The target is a DUF4430 domain-containing protein from Lactobacillaceae, and the stretch used here may be only one domain of it. The binder is a nanobody. Both chains are numbered sequentially from their first residue, so the binder's numbers are not those of an antibody scheme.

Target sequence: MFTIHRDISWRDNDTVFDVSKRYFQKNDIAYFSQPVNGYPYFNNISNLADSTGSRGWIYTVDCKQPTVPSSAVSVKGKSVVQWIYTAFAN

Starting nanobody: EVQLQASGGGFVQPGGSLRLSCAASGSLSGYKFMGWFRQAPGKEREFVSAIALSSSGNSYYADSVKGRFTISRDNSKNTVYLQMNSLRAEDTATYYCAPGMRPKYRLLFEYWGQGTQVTVSS

Predicted structure:
């Protein structure tokens, strides 16, 4: 689980993906990403990838879980990003 | 390159049933799910159901179809089915299948084929 607070480095045109990538780089957290349908997508964070299609990384922005890729969500006006490795909701 | 073929649509009365098929040719390597989405005229394409491509076969459903629709996959794992029961007029749409990375995340699904039309009307 990672909690990423807005800081001075965040820019108006950053996405949740962008700020998360910088956080992982700054904190030496391993990650891999690939494009899917043109959207950058984390397929592995901290050496954890999706397991059997039942568990994986979800993210929240200001305690709400979007239903779009993190690279499609702007951080403008947002304060907190969380990444949680858990079972996918039904 | 992956080719997807959705079929099994048709005209049915309310309360009826249909079974849709999605056959994939080529490799689905790198994808975690096969999903069904639908689009009614004038609306955005919305999530219906998804099944994990792993041996676990976990299934996911939109709230509007839970208890009425069942997604399944045959032993060959190249064909995915959507059993649609207790159909309602609001289920009328073009149904599409596609591989993807996460259930419910439309933008993480791609290689959309042509759909199959489902029309529920008395």
């Amino acid at each position: 689980m990672f909690t990423i607070h807005r800081d001075i480095s965040w820019r108006d045109n950053d996405t949740v993906f962008d700020v998360s990538k910088r956080y992982f780089q700054k904190n030496d957290i391993a990650y891999f990403s690939q494009p899917v349908n043109g959207y950058p997508y984390f397929n592995n964070i901290s050496n954890l990838a999706d397991s059997t299609g039942s568990r994986g990384w979800i993210y929240t922005v200001d305690c709400k879980q979007p239903t779009v890729p993190s690279s499609a969500v702007s951080v403008k006006g947002k304060s907190v990003v969380q990444w949680i490795y858990t079972a996918f909701a039904n | 390159e992956v080719q997807l073929q959705a079929s099994g649509g048709g005209f049915v009365q309310p309360g009826g049933s249909l079974r849709l098929s999605c056959a994939a040719s080529g490799s689905l390597s790198g994808y975690k799910f096969m999903g069904w989405f639908r689009q009614a005229p004038g609306k955005e394409r919305e999530f219906v159901s998804a099944i994990a491509l792993s041996s676990s076969g976990n299934s996911y459903y939109a709230d509007s179809v839970k208890g009425r629709f069942t997604i399944s996959r045959d032993n060959s794992k190249n064909t995915v089915y959507l059993q649609m029961n207790s159909l309602r007029a609001e289920d009328t749409a073009t149904y599409y299948c596609a591989p993807g990375m996460r259930p419910k995340y439309r933008l993480l699904f791609e290689y959309w084929g042509q759909g199959t039309q489902v029309t529920v009307s008395s």

The site on the target combines a strand surface, with Gln34, Pro35, Val36, Tyr39, Tyr41 and Tyr59, and the loops around it: Asn37, Ser51 to Ser54, Pro66 to Pro69, Ala72, and Phe88 to Asn90. It is largely greasy and aromatic, with exposed backbone at its edges. Every structure and every verdict below is a model's computed opinion of the interface; nothing was measured at the bench.

In the starting model, the binder's CDR3 did most of the work. Its Met101, Leu107 and Leu108 covered the target's Val36, Tyr39, Tyr41 and Pro69, while its Arg102 and Pro103 lay against Phe88. Binder residues Phe33, Ser54, Ser56 and Tyr60 held the Thr52–Gly53 loop and the Phe88 edge.

The first mutant carried Ser59→Leu + Arg102→Ile + Leu107→Thr. What this trio did to predicted binding was weaken it. In the starting design, Arg102 packed on target Tyr41 and Phe88 and its side chain hydrogen-bonded to the backbone of Trp57; Leu107 covered Tyr39, Val68 and Pro69; Ser59 only grazed Asn90. The mutant could not be placed reliably, so its new contacts are unknown. Threonine is smaller and more polar than leucine, which may have suited that greasy patch poorly.

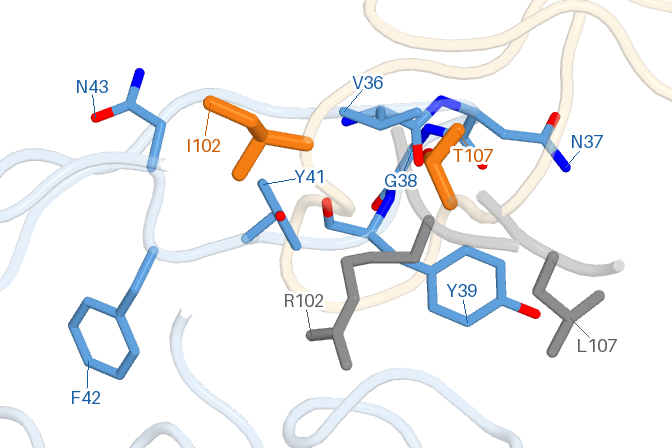
Arg102→Ile and Leu107→Thr in close-up, with the mutant laid onto the earlier design's pose: old side chains gray, new ones orange, and target residues, including Val36, Tyr39 and Tyr41, blue. Throughout, dashed lines are the polar contacts of just the one model drawn; the text follows the consensus of the predictions, so the two can differ.

Next came Phe33→Trp + Arg102→Thr + Tyr105→Phe, again on the starting design. Should these be adopted, the model expected the target to be held more weakly. Phe33 had packed on target Gly53 and Phe88, and Tyr105 had packed on Thr67 and Val68 while its side chain hydrogen-bonded to the backbone of Pro66. Phenylalanine lacks the hydroxyl needed for that bond, a possible part of the loss. With no dependable pose, the three replacements could not be separated.

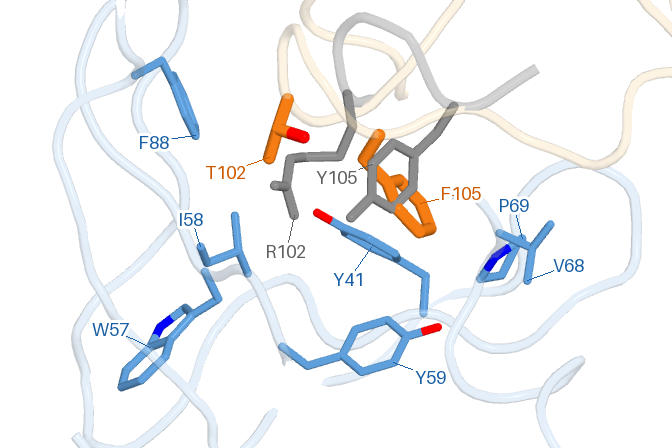
Tyr105→Phe and Arg102→Thr, shown with target residues Tyr41, Trp57, Val68, Pro69 and Phe88.

The third mutant combined Lys32→Pro + Ala52→Lys + Tyr105→Thr + Leu108→Phe. If these were engineered into the binder, the target was predicted to find it a looser partner. Lys32 and Ala52 had made only glancing contact, with Asp50 and with Thr52 and Gly53 respectively. Leu108 had packed on Val36, Tyr41 and Pro69. Threonine at 105 gives up an aromatic ring, which may have cost contact with Thr67 and Val68, but the model settled on no clear arrangement to confirm it.

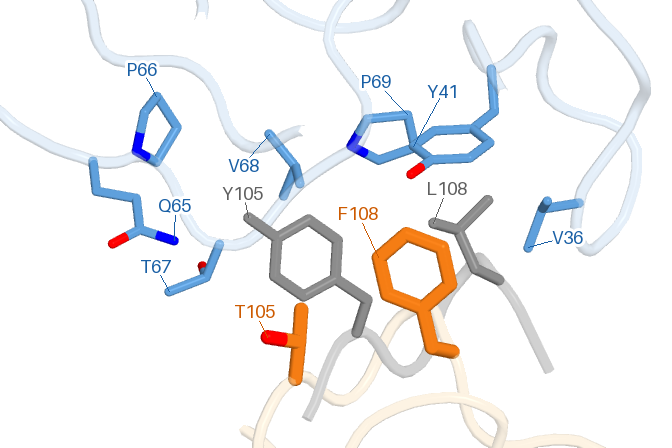
Leu108→Phe and Tyr105→Thr, shown with target residues Val36, Tyr41 and Pro66 to Pro69.

Still on the starting design, the next mutant took Tyr31→Trp + Asn58→Pro + Met101→Leu + Leu108→Met. With all four installed, the binder was predicted to prove superior, and it became the current lead. Tyr31 had made no lasting contact, whereas Trp31 packed on target Val36. Pro58 packed on Gly53 and Ser54, which Asn58 had merely brushed. Leu101 kept Val36 and Tyr41 and added Gln34; Met108 kept all its predecessor's contacts. Ser56 lost its hydrogen bond to Thr52 and Tyr105 its packing on Val68. The added nonpolar contact plausibly outweighed those losses, though no single replacement can claim the gain.

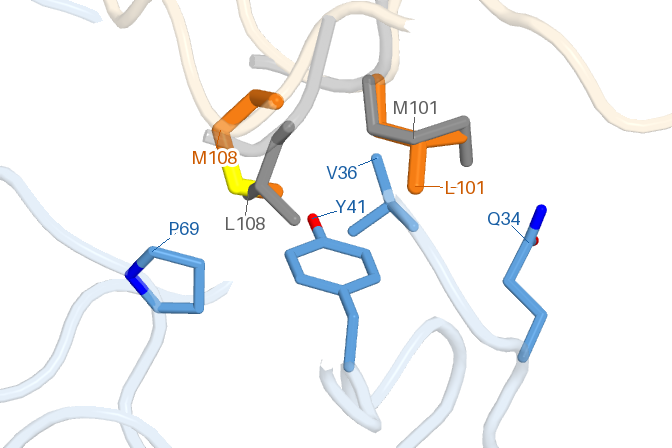
Leu108→Met and Met101→Leu, shown with target residues Gln34, Val36, Tyr41 and Pro69.

On this new lead, Ser54→Arg + Pro58→Asn + Arg102→Tyr + Tyr105→Phe was tried. What the set did to predicted binding was weaken it severely. Ser54 had packed on target Thr52 and hydrogen-bonded to its backbone through its side chain, and Pro58 had covered Gly53 and Ser54. Arginine is far bulkier than serine and may not have fitted beside that loop. The mutant's position was too uncertain to show what replaced the old contacts.

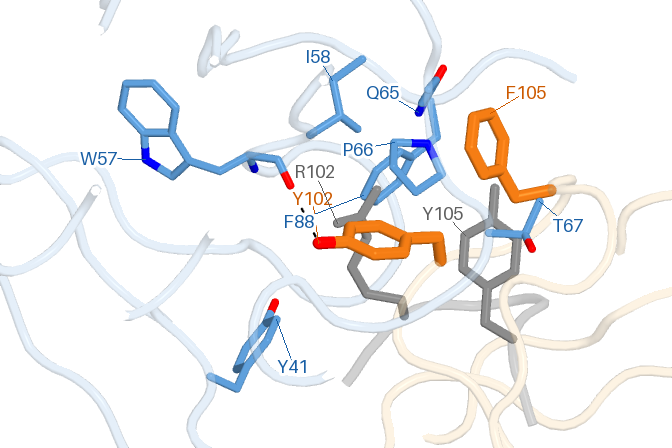
Arg102→Tyr and Tyr105→Phe, shown with target residues Tyr41, Trp57, Pro66, Thr67 and Phe88.

Gly30→Ser + Pro103→Tyr + Arg106→Met followed. Should they be adopted, the target was predicted to be held much more weakly. In the lead, Pro103 packed on Phe88, while Gly30 and Arg106 only skimmed Gln34 and Asn37. Tyrosine is much larger than proline and may have crowded the Phe88 edge; without a trustworthy pose, that stays a guess.

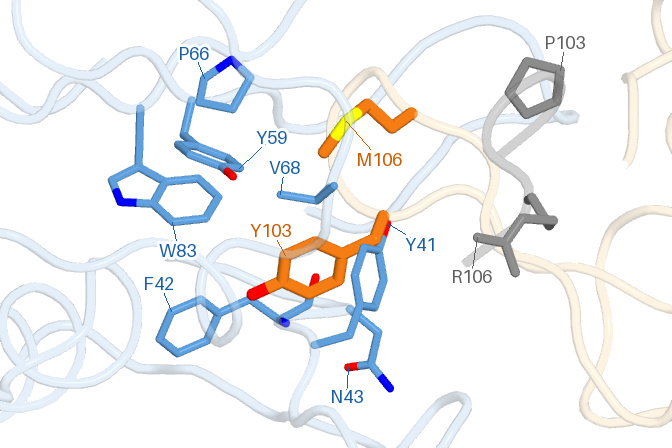
Arg106→Met and Pro103→Tyr, with the mutant laid onto the earlier design's pose, near target residues Tyr41, Tyr59, Pro66 and Val68.

The next mutant held Ser54→Gly + Arg102→Ser + Glu110→Ile. If these were engineered in, the target was expected to find the binder a far looser partner. Glu110 had packed on target Val36 and Asn37, and its side chain had hydrogen-bonded to the backbone of Asn37. Neither glycine at 54 nor isoleucine at 110 has a polar side chain to renew the bonds made there, a likely handicap. The model offered no firm placement.

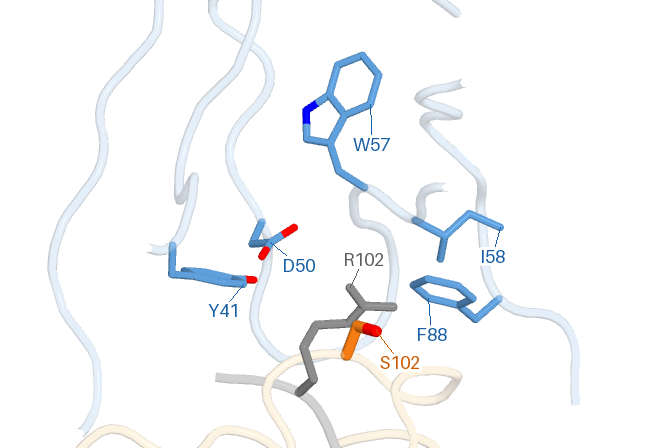
Arg102→Ser, shown with target residues Tyr41, Asp50, Trp57, Ile58 and Phe88.

Then came Pro58→Asn + Leu101→His + Met108→Leu + Phe109→Tyr. With these installed, the binder was predicted to prove inferior. This time the pose was readable. Asn58 fell back to grazing Gly53 and Ser54. His101 hydrogen-bonded to Gln34 and still packed on Val36 and Tyr41, Leu108 matched Met108's contacts, and residue 109 kept its backbone bond to Asn37. Tyr105 regained its bond to the Pro66 backbone, and Ala52 and Tyr60 gained packing, while Glu110 lost Val36. Weaker packing at 58 may have contributed, but the contacts do not fully explain the drop.

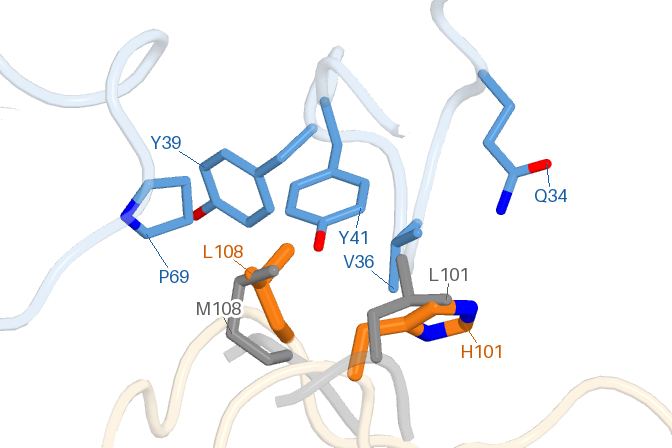
Leu101→His and Met108→Leu, shown with target residues Gln34, Val36, Tyr39, Tyr41 and Pro69.

Ala52→Asn + Pro103→Leu + Leu107→Met was next. What this did to predicted binding was weaken it greatly. The lead's Leu107 packed on Val68 and Pro69 and made a backbone hydrogen bond to Asn37, and Pro103 sat on Phe88. Both CDR3 replacements were nonpolar, so lost greasiness is no explanation, and the unresolved pose supplied no other.

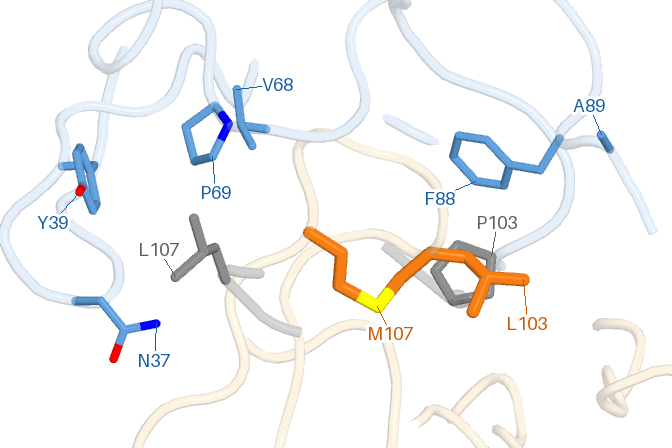
Leu107→Met and Pro103→Leu, with the mutant laid onto the earlier design's pose, near target residues Asn37, Tyr39, Val68, Pro69 and Phe88.

A mutant with Ser59→Asp + Arg102→Lys + Leu107→Phe + Glu110→Asp followed. Should these be adopted, the target was predicted to be held far more weakly. Lysine kept the charge at 102 and aspartate kept it at 110, so charge alone was evidently not enough to preserve the predicted interface. Aspartate's shorter side chain may have reached Asn37 less well, but no settled pose showed it.

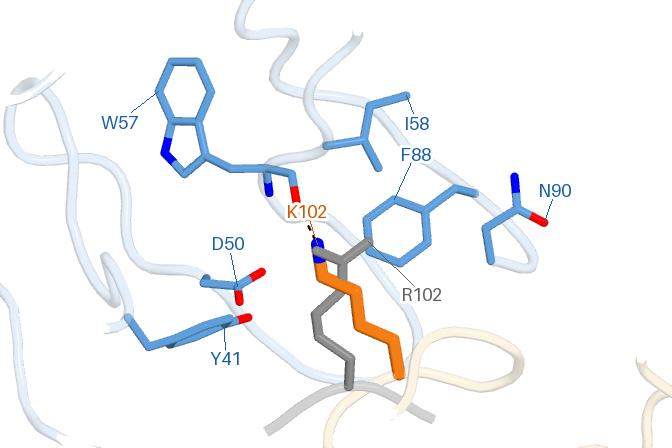
Arg102→Lys, shown with target residues Tyr41, Asp50, Trp57, Phe88 and Asn90.

Leu101→Arg + Tyr105→Trp came next. If this pair were engineered in, the target was expected to find the binder a much looser partner. Leu101 had packed on Gln34, Val36 and Tyr41, and Tyr105 on Thr67. A charged arginine probably suited that greasy strand surface badly; the pose was too doubtful to judge the tryptophan.

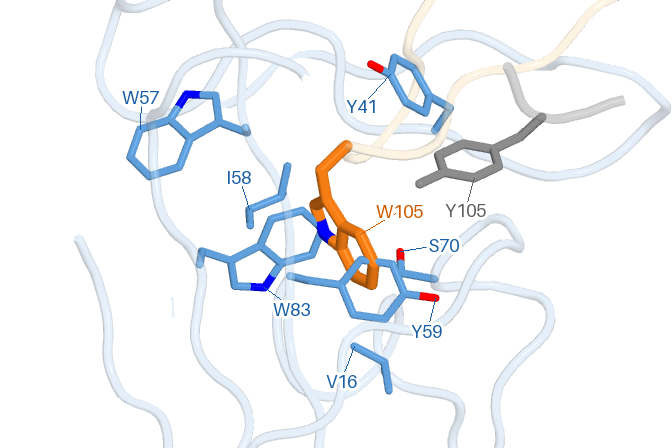
Tyr105→Trp, with the mutant laid onto the earlier design's pose, near target residues Tyr41, Trp57, Tyr59 and Ser70.

The following mutant bore Leu107→Thr + Phe109→Ile. With both installed, the binder was predicted to prove inferior. Thr107 held no lasting contact where Leu107 had reached Asn37, Val68 and Pro69, and Ile109 only grazed Asn37, without the backbone bond. Leu101 lost Gln34, and Arg102 and Met108 lost Tyr41, while Arg106 gained a backbone bond to Thr67. Threonine's smaller, more polar side chain likely explains some of the lost packing.

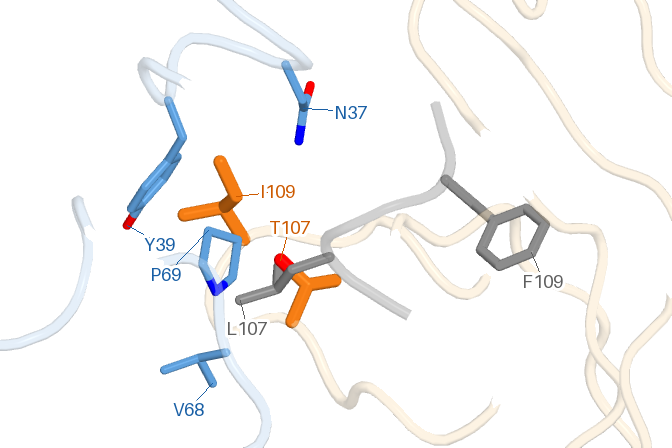
Leu107→Thr and Phe109→Ile, shown with target residues Asn37, Tyr39, Val68 and Pro69.

Phe33→Leu + Pro103→Met was then tested. What the pair did to predicted binding was weaken it markedly. Both original residues had lain against Phe88, and Phe33 also against Gly53. Leucine lacks phenylalanine's aromatic ring, which may have mattered there, but the model gave no reliable view of the mutant.

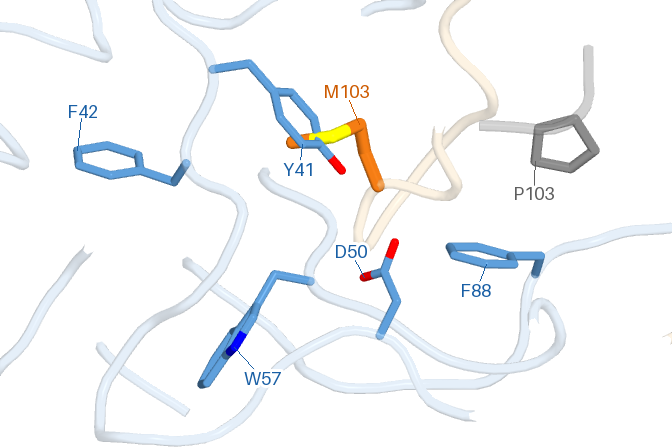
Pro103→Met, with the mutant laid onto the earlier design's pose, near target residues Tyr41, Asp50, Trp57 and Phe88.

Next was Arg106→Glu + Phe109→Tyr. Should these be adopted, the target was predicted to be held more tightly, and the mutant became the current lead. Oddly, the replaced residues hardly changed their contacts: Glu106 still skimmed Asn37, and Tyr109 kept the backbone bond to it. Elsewhere, Lys32 gained a side-chain bond to the Asp50 backbone, Tyr105 recovered Val68 and Leu107 reached Tyr39, while Arg102 lost its bond to Trp57. The direct contacts do not say why the gain arose.

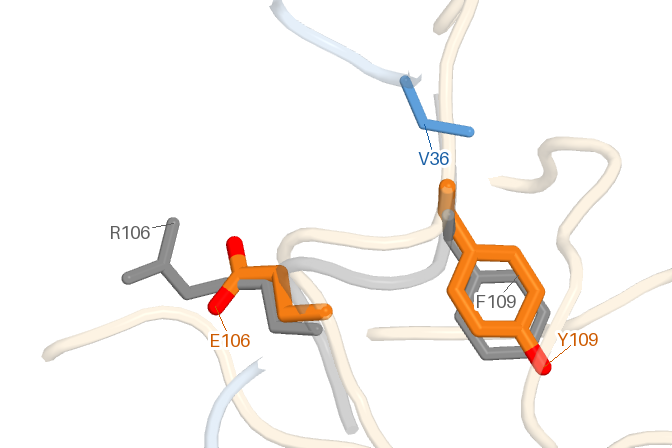
Phe109→Tyr and Arg106→Glu, shown with target residue Val36.

On that lead, Gly30→Ser + Pro58→Thr + Leu107→Thr was tried. If these were engineered in, the target was expected to find the binder a far looser partner. Pro58 had packed on Gly53 and Ser54, and Leu107 on Tyr39 and Pro69. Two threonines in place of less polar residues may have weakened both patches, but no convincing pose emerged.

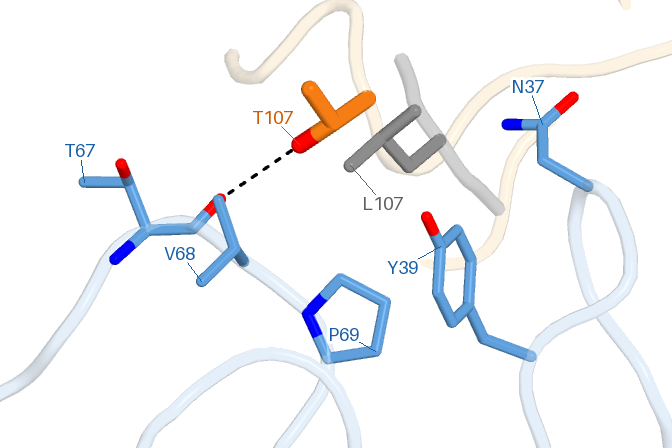
Leu107→Thr, shown with target residues Asn37, Tyr39, Thr67, Val68 and Pro69.

Pro58→Gly + Lys104→Gly + Glu110→Asp followed. With these installed, the binder was predicted to prove greatly inferior. Gly58 made a backbone bond to Gly53 but lost proline's packing. Gly104 lost both the packing on Asn90 and the bond to its backbone, and Asp110 lost Val36 and Asn37. Arg102 regained Trp57, but Lys32, Ser54 and Leu101 each lost a contact. The missing or shortened side chains offer a reasonable explanation.

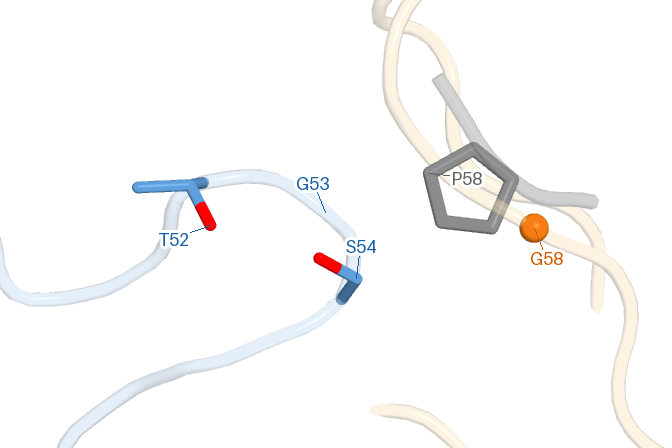
Pro58→Gly, shown with target residues Thr52, Gly53 and Ser54.

The next mutant combined Lys32→Val + Arg102→His + Lys104→Arg. What these did to predicted binding was strengthen it, and they were carried into the current lead. Val32 gave up the bond to Asp50 and merely touched Gly53. His102 still packed on Tyr41 and Phe88, and Arg104 exchanged its predecessor's Asn90 contacts for a side-chain bond to the Ala89 backbone. Tyr60 also packed on Ala89, and Lys66 bonded to the Asn90 backbone. The fuller hold on this edge may explain the gain, though the three replacements were not separated.

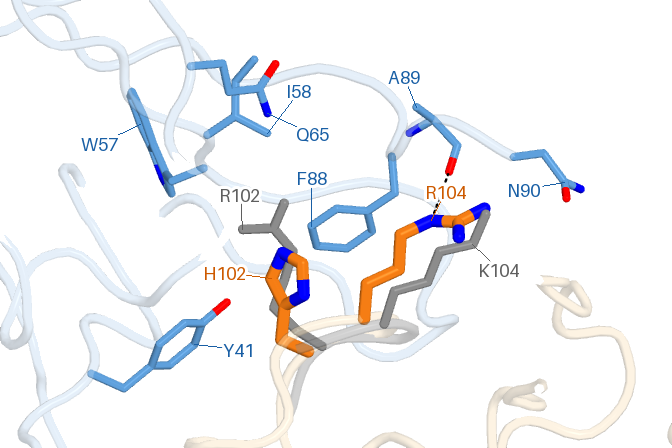
Arg102→His and Lys104→Arg, shown with target residues Tyr41, Trp57, Phe88, Ala89 and Asn90.

Gly30→Ser + Leu107→Gly was then set against that lead. Should the pair be adopted, the target was predicted to be held much more weakly. Ser30 gained a backbone bond to Gln34, and Gly107 kept the one to Asn37, but packing on Tyr39 and Pro69 vanished from 107. His102 lost Tyr41, and Tyr105 lost Val68 and Pro69. Glycine has no side chain to fill the greasy patch, the likeliest reason for the decline.

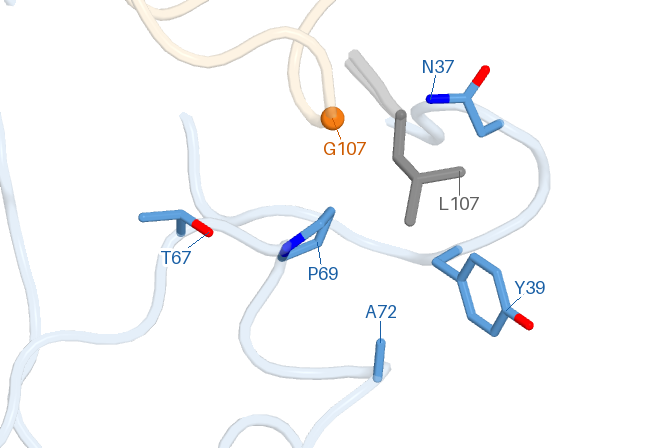
Leu107→Gly, shown with target residues Asn37, Tyr39, Thr67, Pro69 and Ala72.

The best design overall was therefore the mutant with Val32, His102 and Arg104, built on the two earlier improvements. It was predicted to bind far better than the starting nanobody, with a confidently modelled interface.

Final nanobody: EVQLQASGGGFVQPGGSLRLSCAASGSLSGWVFMGWFRQAPGKEREFVSAIALSSSGPSYYADSVKGRFTISRDNSKNTVYLQMNSLRAEDTATYYCAPGLHPRYELMYEYWGQGTQVTVSS

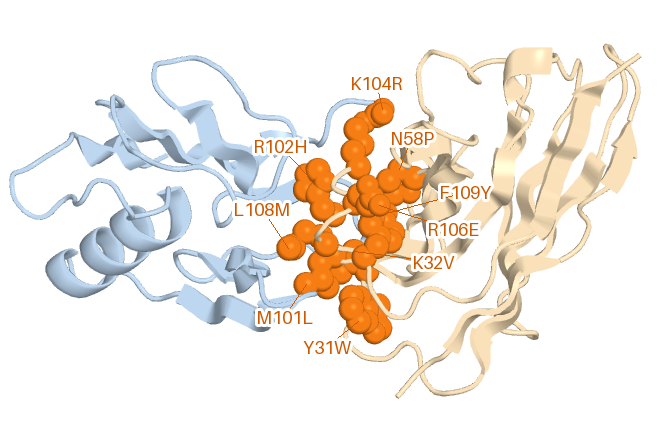
The whole final complex, with the target pale blue, the binder pale orange, and side chains that differ from the start as orange spheres.

For this target, the predictions favor a CDR3 that lays nonpolar side chains over Val36, Tyr39, Tyr41 and Pro69. Leu101, Met108 and Leu107 do this in the final binder, with Trp31 adding cover on Val36. Leu107 looks especially worth keeping: threonine, methionine, phenylalanine and glycine all appeared in weaker mutants, though always with other changes. At the Phe88 edge, Pro103 and Tyr60 supply packing. His102 was the only replacement for Arg102 found in an improved mutant, so neither charge nor aromaticity alone is a safe rule there.

Around the edges, the predictions favor side chains that can bond to exposed backbone: Ser54 at Thr52, Glu110 at Asn37, and Arg104 at Ala89. Pro58 suits the Gly53–Ser54 loop, while asparagine, threonine and glycine there all came with losses. Tyr105 is best left as tyrosine; phenylalanine, threonine and tryptophan each appeared only in weaker mutants. It seems wise to avoid charge at 101, bulk at 54, and a shortened acid at 110. Because replacements were always tested together, these are leanings rather than proven rules for single positions.